The binder covers a mostly helical patch on an archaeal MoaD/ThiS family protein. Its helices offer hydrophobic side chains among polar and charged ones, and neighbouring loops extend the surface.

Target sequence: MHTKIKVQLVGPIAHSTGLKTLEIELQKENAKLSDLLETLSNRLPQLRNHLIEWATKPGSFIVSVDGEVVRDAGKPLNGGETVLIAPVLVGGSVQEMRVRCLNCGGRIDVPAGASEVLCPSCGTGFLVSWVSPSQPKIRGVKR

The binder is a nanobody, numbered sequentially along its chain rather than by an antibody scheme.

Starting sequence: QVQLQESGGGLVQAGGSLRLSCAASGNPSAFAAVGWYRQAPGKEREFVAAILGSRVTSYADSVKGRFTISRDNAKNTVYLQMNSLKPEDTAVYYCASNRETYWGQGTQVTVSS

Modelled complex:
Amino acid sequence: MHTKIKVQLVGPIAHSTGLKTLEIELQKENAKLSDLLETLSNRLPQLRNHLIEWATKPGSFIVSVDGEVVRDAGKPLNGGETVLIAPVLVGGSVQEMRVRCLNCGGRIDVPAGASEVLCPSCGTGFLVSWVSPSQPKIRGVKR
Amino acid sequence: QVQLQESGGGLVQAGGSLRLSCAASGNPSAFAAVGWYRQAPGKEREFVAAILGSRVTSYADSVKGRFTISRDNAKNTVYLQMNSLKPEDTAVYYCASNRETYWGQGTQVTVSS
């Protein structure tokens, strides 16, 4: 059995490896996200510390599978999935995950996969949906 | 769901060695990544070592070259081999899995001079 996974790297991770996308083939029954991350760590040593950091603690990086944020390195992979790997934006270069506050016009940095955010300027809360792994959209005000 | 149980702590003289175990029960997928942390009295919990899959490891600078993390998948157990122990390694050691969702209760390590 071969499990083919498309991997997308965003921001500093893409910059450090020189790659934005790659395809990984896992030759393992019952492949899991951890198998993919281990394979990536071996193929692209520049990612090794980032991937183990994501796997061991929350808030370090975002990993999504077919557009849904994943928090479990044991998630099964069936083949044909797209896996996005991006660092959490902390004064970095990942800029596509921003929205404008509908109350005050201030900029809101949205952690990848977040369903809610607060405006840091005025404190208004918003509900968020994702058009793509890097394109958040406000879909309502959180009261 | 997973339950984690640490063992192998104790009292040891400086320069000695201990091997900690983190045995896991429940959903095997929750062991894909395991980290060891420690907390000394009056200090914040700090990262010690982590393992992703079988062989991808990371260590805090203070323990590199002295501690080794490893995994035995047949026993669903992660180990922390601690060599050349120092009094400053004295702490309660915790294992955690699934991005810090599941924690053991901790095991005391005391290194005397």
């Amino acid at each position: 059995m071969h499990t083919k996974i498309k991997v997308q790297l965003v921001g500093p991770i893409a910059h450090s490896t020189g790659l934005k996308t790659l395809e990984i083939e896992l030759q393992k029954e019952n492949a899991k996200l951890s198998d993919l991350l281990e394979t990536l760590s071996n193929r692209l040593p520049q990612l090794r510390n980032h991937l183990i950091e994501w796997a061991t603690k929350p808030g370090s990086f975002i990993v999504s599978v077919d557009g849904e944020v994943v928090r479990d390195a044991g998630k099964p992979l069936n083949g044909g999935e797209t896996v996005l790997i991006a660092p959490v934006l902390v004064g970095g270069s990942v800029q596509e995950m921003r929205v404008r506050c509908l109350n005050c016009g201030g900029r809101i940095d949205v952690p990848a996969g977040a369903s809610e955010v607060l405006c840091p300027s005025c404190g208004t809360g918003f509900l968020v949906s994702w058009v793509s792994p890097s394109q958040p959209k406000i879909r309502g005000v959180k009261r | 769901q997973v339950q984690l149980q640490e063992s192998g702590g104790g009292l040891v003289q400086a320069g000695g060695s201990l091997r900690l175990s983190c045995a896991a029960s429940g959903n095997p997928s929750a062991f894909a990544a395991v980290g060891w942390y420690r907390q000394a009295p009056g200090k914040e919990r700090e990262f010690v070592a982590a393992i992703l899959g079988s062989r991808v490891t990371s260590y805090a600078d203070s323990v590199k070259g002295r501690f080794t993390i490893s995994r035995d998948n047949a026993k669903n157990t992660v180990y922390l081999q601690m060599n050349s122990l120092k009094p400053e390694d004295t702490a309660v050691y915790y294992c955690a899995s699934n991005r810090e969702t599941y924690w053991g209760q901790g095991t005391q390590v005391t290194v005397s001079s």

All structures and changes in binding here are computed, not measured. Each candidate carries mutations in the binder and is compared with the parent sequence, the best design up to that point.

Is the A32→P/S54→D variant predicted to be the better binder?

Result: No, predicted much worse, with no reliable docking. In the parent sequence, A32 of CDR1 rests on target A73, and the backbone of S54 in CDR2 hydrogen-bonds to target E38. Proline may distort its loop, and aspartate may repel the glutamate; either could be responsible.

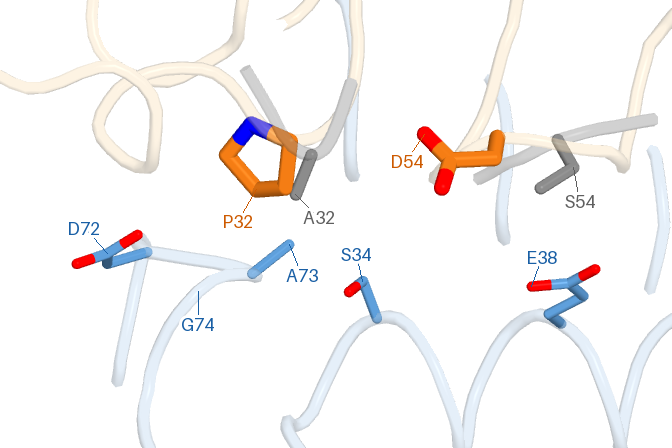
A32→P/S54→D near target A73 and E38, with old side chains gray, new ones orange and target residues blue. Dashes in these pictures mark polar contacts in a single prediction; the text goes by what most predictions agree on, which may be fewer bonds.

Good or bad for binding: R99→Q/E100→Q, in CDR3?

Result: Good, the prediction says. Q99 keeps the arginine's hydrogen bond to the backbone of target W54, and adds one to target R71 and a backbone-to-backbone bond with target A55. Q100 gives up packing on target K57, stays on P58 and bonds to the backbone of target T56. Neutral amides plausibly suit this exposed backbone, and Q99 removes a positive charge beside the target's arginine. Both mutations enter the parent sequence.

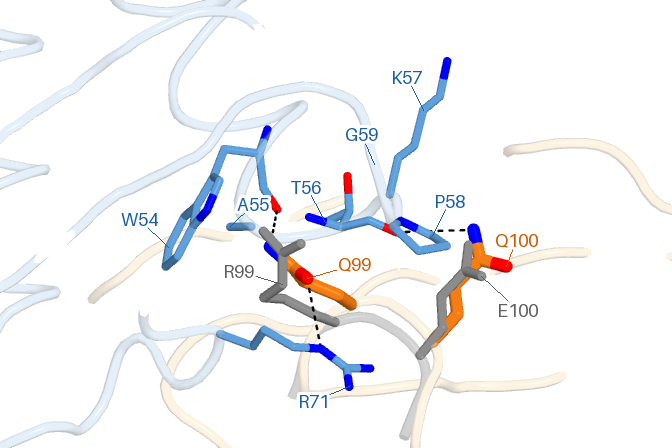
R99→Q/E100→Q beside target W54, A55, T56, P58 and R71.

Is V34→T/V56→Q likely to be harmful to binding?

Result: Yes, likely very harmful, and the complex cannot be modelled with confidence. V34 of CDR1 only grazes target T56, while V56 of CDR2 lies against target E38, S41, R48 and I52. Both mutations make a hydrophobic side chain polar, which could disturb the nanobody's core at 34 or its packing on the target at 56.

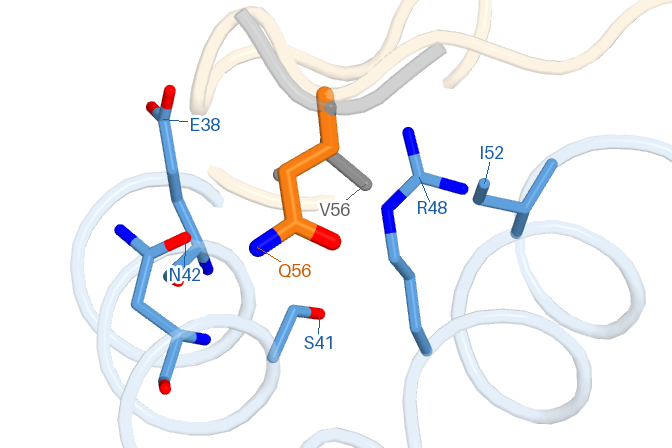
V56→Q laid onto the parent's pose, near target E38, S41, R48 and I52.

Assuming the S29→Q/A30→L variant were built, would it beat the parent sequence at binding the target?

Result: Most likely, yes. In CDR1, S29 already hydrogen-bonds to target D72 and touches G74. The longer glutamine keeps both contacts and also packs against target D72 and K75. L30, like the alanine, only brushes target D72. The added contacts point toward Q29, though the two are not tested apart. Both carry forward.

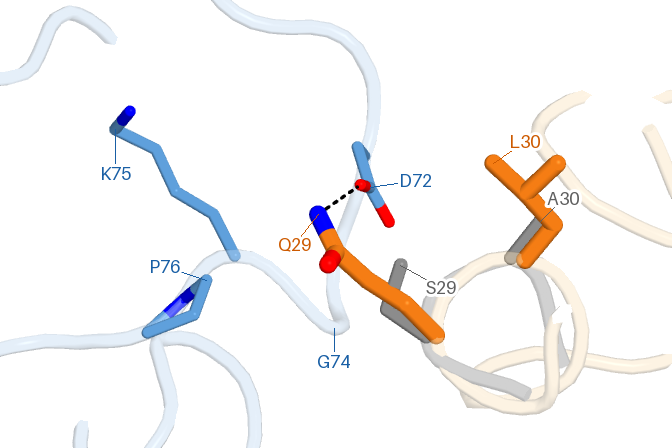
S29→Q/A30→L beside target D72, G74 and K75.

Does Q29→W/A50→F render the binder less effective?

Result: Yes, far less effective by prediction, with no trustworthy pose. Tryptophan may be a poor substitute for the flexible amide that bonds to target D72. In CDR2, small A50 already reaches target I52 and T56, so a phenyl ring there may crowd the interface.

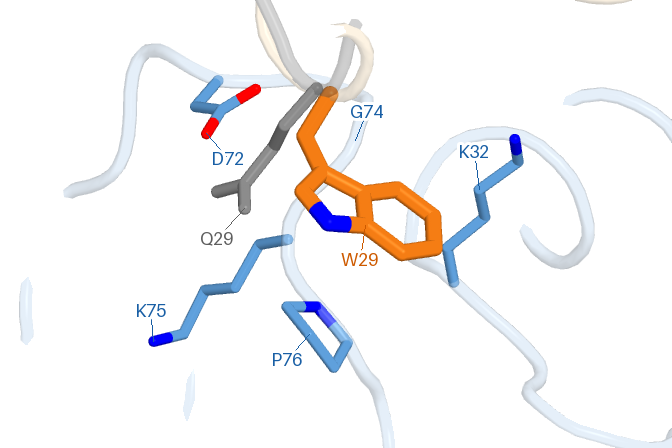
Q29→W near target D72, G74 and K75.

Does L52→I/S58→G, in CDR2, leave the binder's affinity intact?

Result: Predicted affinity actually increases. The binder's new isoleucine keeps the leucine's contacts with target L51, I52 and A55, and trades L37 for S34. G58 nearly lets go of target I52, where the serine packed. Elsewhere, binder F47 gains contact with target T56, N98 with target R71 and Q99 with target A55, while binder A33, A50 and V56 each lose one. Removing the serine side chain may let the surfaces settle differently. Both mutations join the parent sequence.

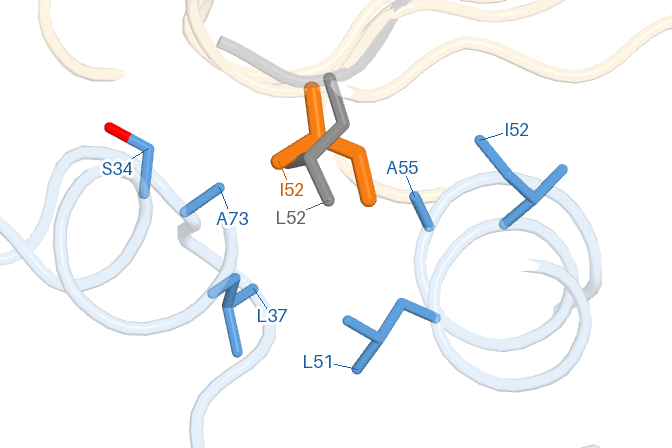
L52→I among target S34, L37, L51, I52 and A55.

Is the G35→I/N98→V variant predicted to be the better binder?

Result: No, predicted far worse. I35 in CDR1 presses on target A55 and T56, where glycine hardly reached. V98 in CDR3 keeps the asparagine's contact with target R71 and adds W54 and D72. But binder I52 loses target S34 and I52, and Q99 loses its packing on target A55. New bulk may prop the surfaces apart.

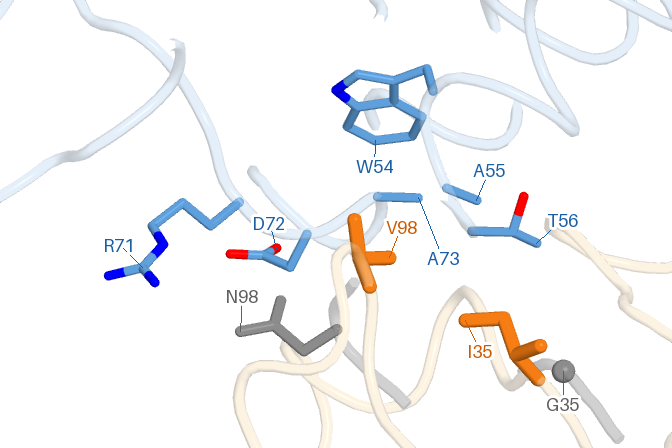
G35→I/N98→V near target W54, A55, T56, R71 and D72.

Good or bad for binding: A50→Y/R55→N?

Result: Very bad, as modelled. Y50 extends the alanine's contact with target I52 to A55 and T56, but framework Y37 loses its hydrogen bond to the backbone of target T56, and binder I52 leaves target I52. N55 in CDR2 still touches target E38, without the backbone hydrogen bond or the complementary charge. Crowding and weaker anchoring could both contribute.

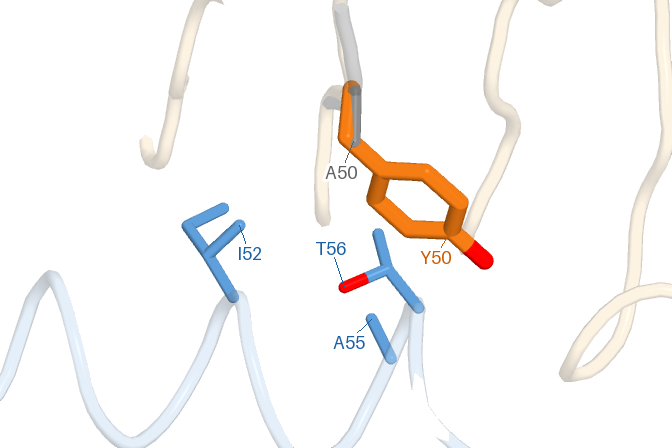
A50→Y against target I52, A55 and T56.

Is G53→L/N98→G likely to be harmful to binding?

Result: Yes, likely very harmful. G53 in CDR2 just skims target S34 and E38; leucine packs on both and on L37. G98 gives up target R71. The binder shifts, and Q29 loses target D72 and G74, so the local gain seems to come at the expense of a distant anchor.

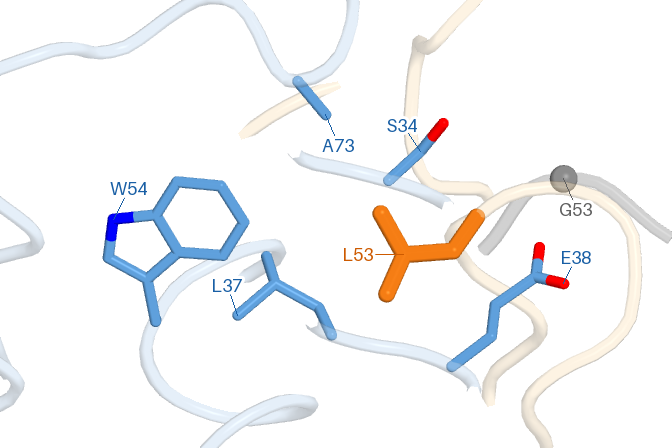
G53→L near target S34, L37 and E38, with the old binder laid onto the new pose.

Assuming the Q29→S/G58→S variant were built, would it beat the parent sequence?

Result: Probably not; it would fall far short. Both mutations restore starting residues. S29 hydrogen-bonds to target D72 and G74 but lacks the glutamine's packing on D72 and K75. S58 touches target I52 again, while binder F47 loses target T56 and N98 loses target R71. This supports at least one of Q29 and G58, without saying which.

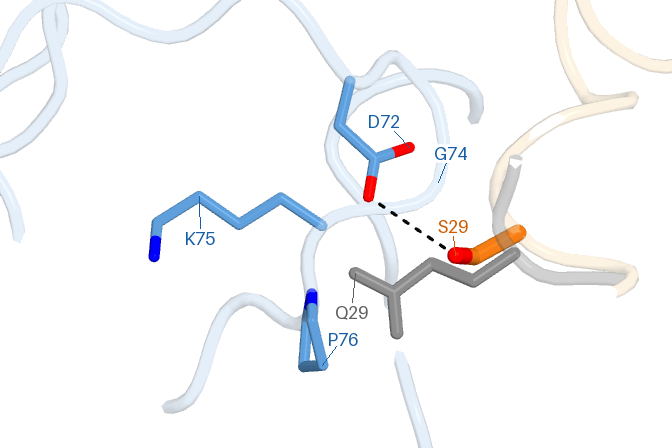
Q29→S beside target D72, G74 and K75.

Does S54→N/T57→G, in CDR2, render the binder less effective?

Result: Yes, it is expected to be much less effective. N54 makes no lasting contact, so the backbone bond to target E38 disappears. T57 only grazes target R48 and I52, yet glycine there may loosen the loop. The binder moves, and Q29 again parts from target D72 and G74.

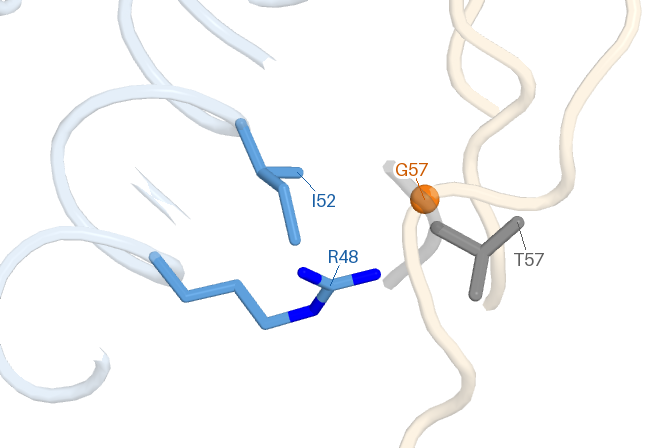
T57→G near target R48 and I52.

Does L30→N/V56→K leave the binder's affinity intact?

Result: No, predicted affinity drops steeply. L30, which rests on target D72 in the current parent, gives way to a hydrogen bond with it. K56 keeps the valine's contact with target E38, adds S41 and bonds to N42. Binder A50 loses target I52 and N98 loses target R71, though binder T101 bonds to that arginine. The contacts give no clear reason for so large a fall.

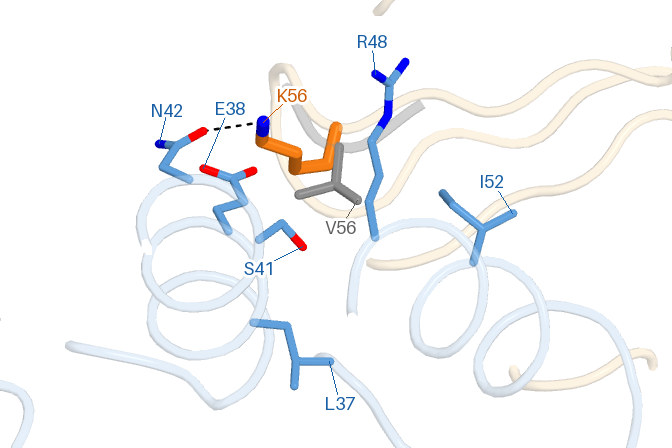
V56→K near target E38, S41 and N42.

Is the G53→N/G58→T variant predicted to be the better binder?

Result: No, predicted much worse. Where glycine scarcely touched, N53 hydrogen-bonds to target S34, D35 and E38, and T58 packs on target I52. However, binder F47 loses target T56, as it did with serine at 58, while binder A50 loses target I52 and binder I52 loses target L51. The polar bonds apparently fail to repay the disturbed packing.

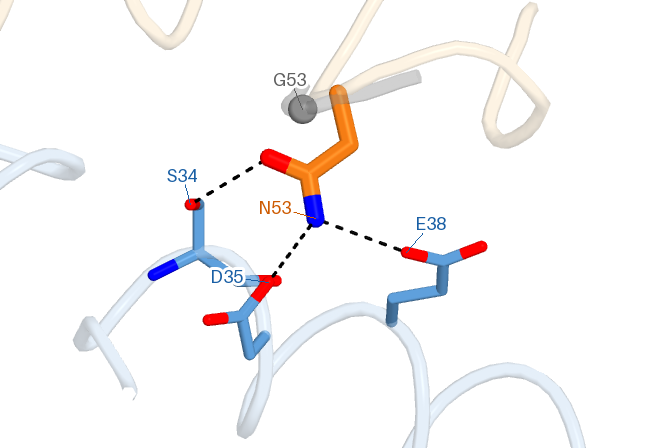
G53→N beside target S34, D35 and E38.

Good or bad for binding: I52→P/G53→L?

Result: Very bad, by prediction, and the docking is uncertain. Proline replaces the side chain that covers target S34, L51, I52 and A55, while leucine replaces the flexible glycine next door. Together they may deform CDR2.

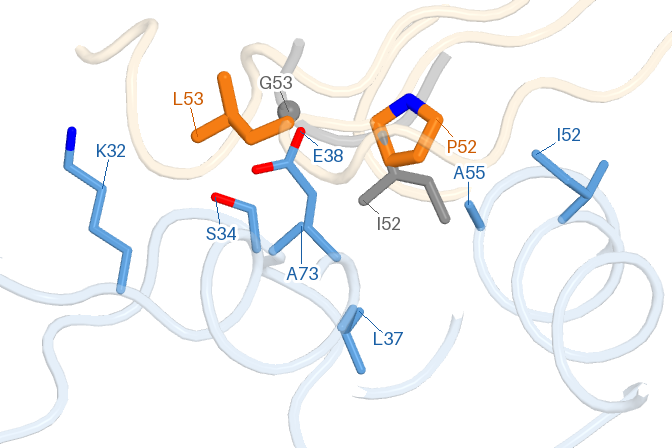
I52→P/G53→L laid onto the parent's pose, near target S34, E38, I52 and A55.

Is G53→R/G58→S likely to be harmful to binding?

Result: Yes, likely very harmful; no dependable pose emerges. Arginine could in principle pair with target D35 or E38, but both mutations put side chains on glycines lying close to the target, where space may be short.

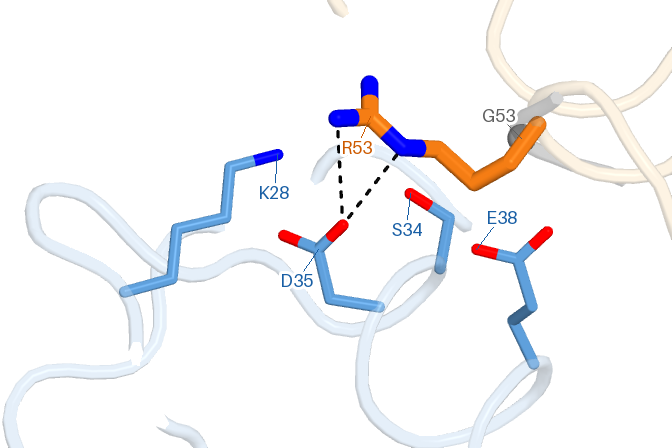
G53→R near target S34, D35 and E38.

Assuming the L30→A/G53→D variant were built, would it beat the parent sequence?

Result: Probably not; it would fall well behind. D53 forms a salt bridge with target K32 and a hydrogen bond with target S34, but sits near the like charge of target D35. A30 gives up most of the leucine's contact with target D72, and Q29 loses its bond to that residue. Either site could explain the loss.

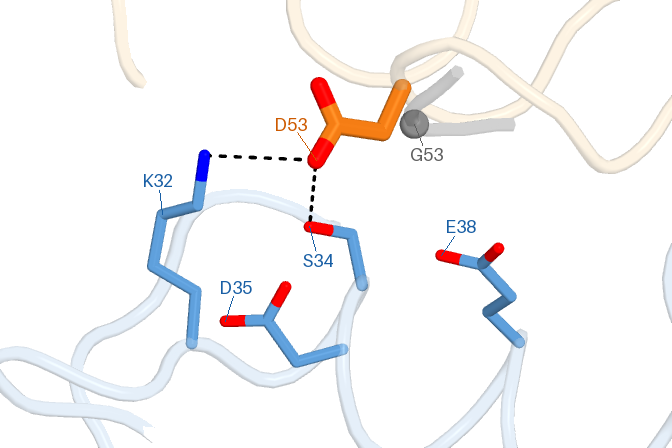
G53→D among target K32, S34, D35 and E38.

The best design overall carries S29→Q/A30→L/L52→I/S58→G/R99→Q/E100→Q. It is predicted to bind far better than the start, with a confidently modelled interface.

Final sequence: QVQLQESGGGLVQAGGSLRLSCAASGNPQLFAAVGWYRQAPGKEREFVAAIIGSRVTGYADSVKGRFTISRDNAKNTVYLQMNSLKPEDTAVYYCASNQQTYWGQGTQVTVSS

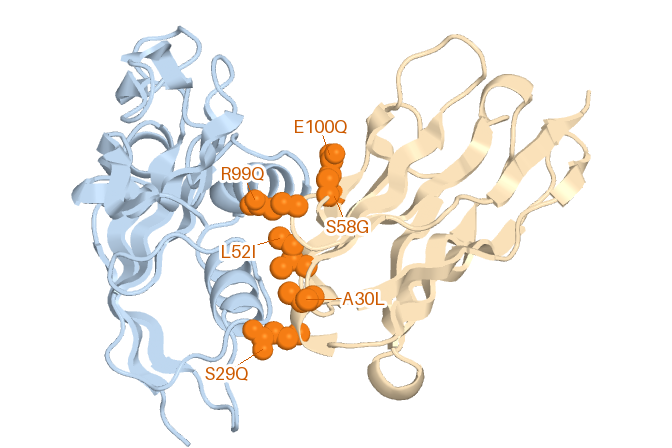
The final complex, with the target pale blue, the binder pale orange and side chains that differ from the start as orange spheres.

So what does this target want? The predictions favor a branched hydrophobic residue at binder position 52, covering target L51, I52 and A55, supported by small A50 and by framework F47 and Y37 at target T56. They favor neutral amides at binder 99 and 100, bonding to the target's backbone from W54 to T56, with binder N98 against target R71. At the edges, they favor binder Q29 and L30 on target D72, and a CDR2 shape that lets the backbone of S54 and R55 reach target E38.

They disfavor candidates with side chains at binder glycines 35, 53 and 58, aromatic rings at 50, prolines at 32 or 52, or long polar residues at 56. Because every mutation comes paired with another, these are trends rather than verdicts on single residues. Throughout, the predictions favor preserving the overall fit above adding local contacts.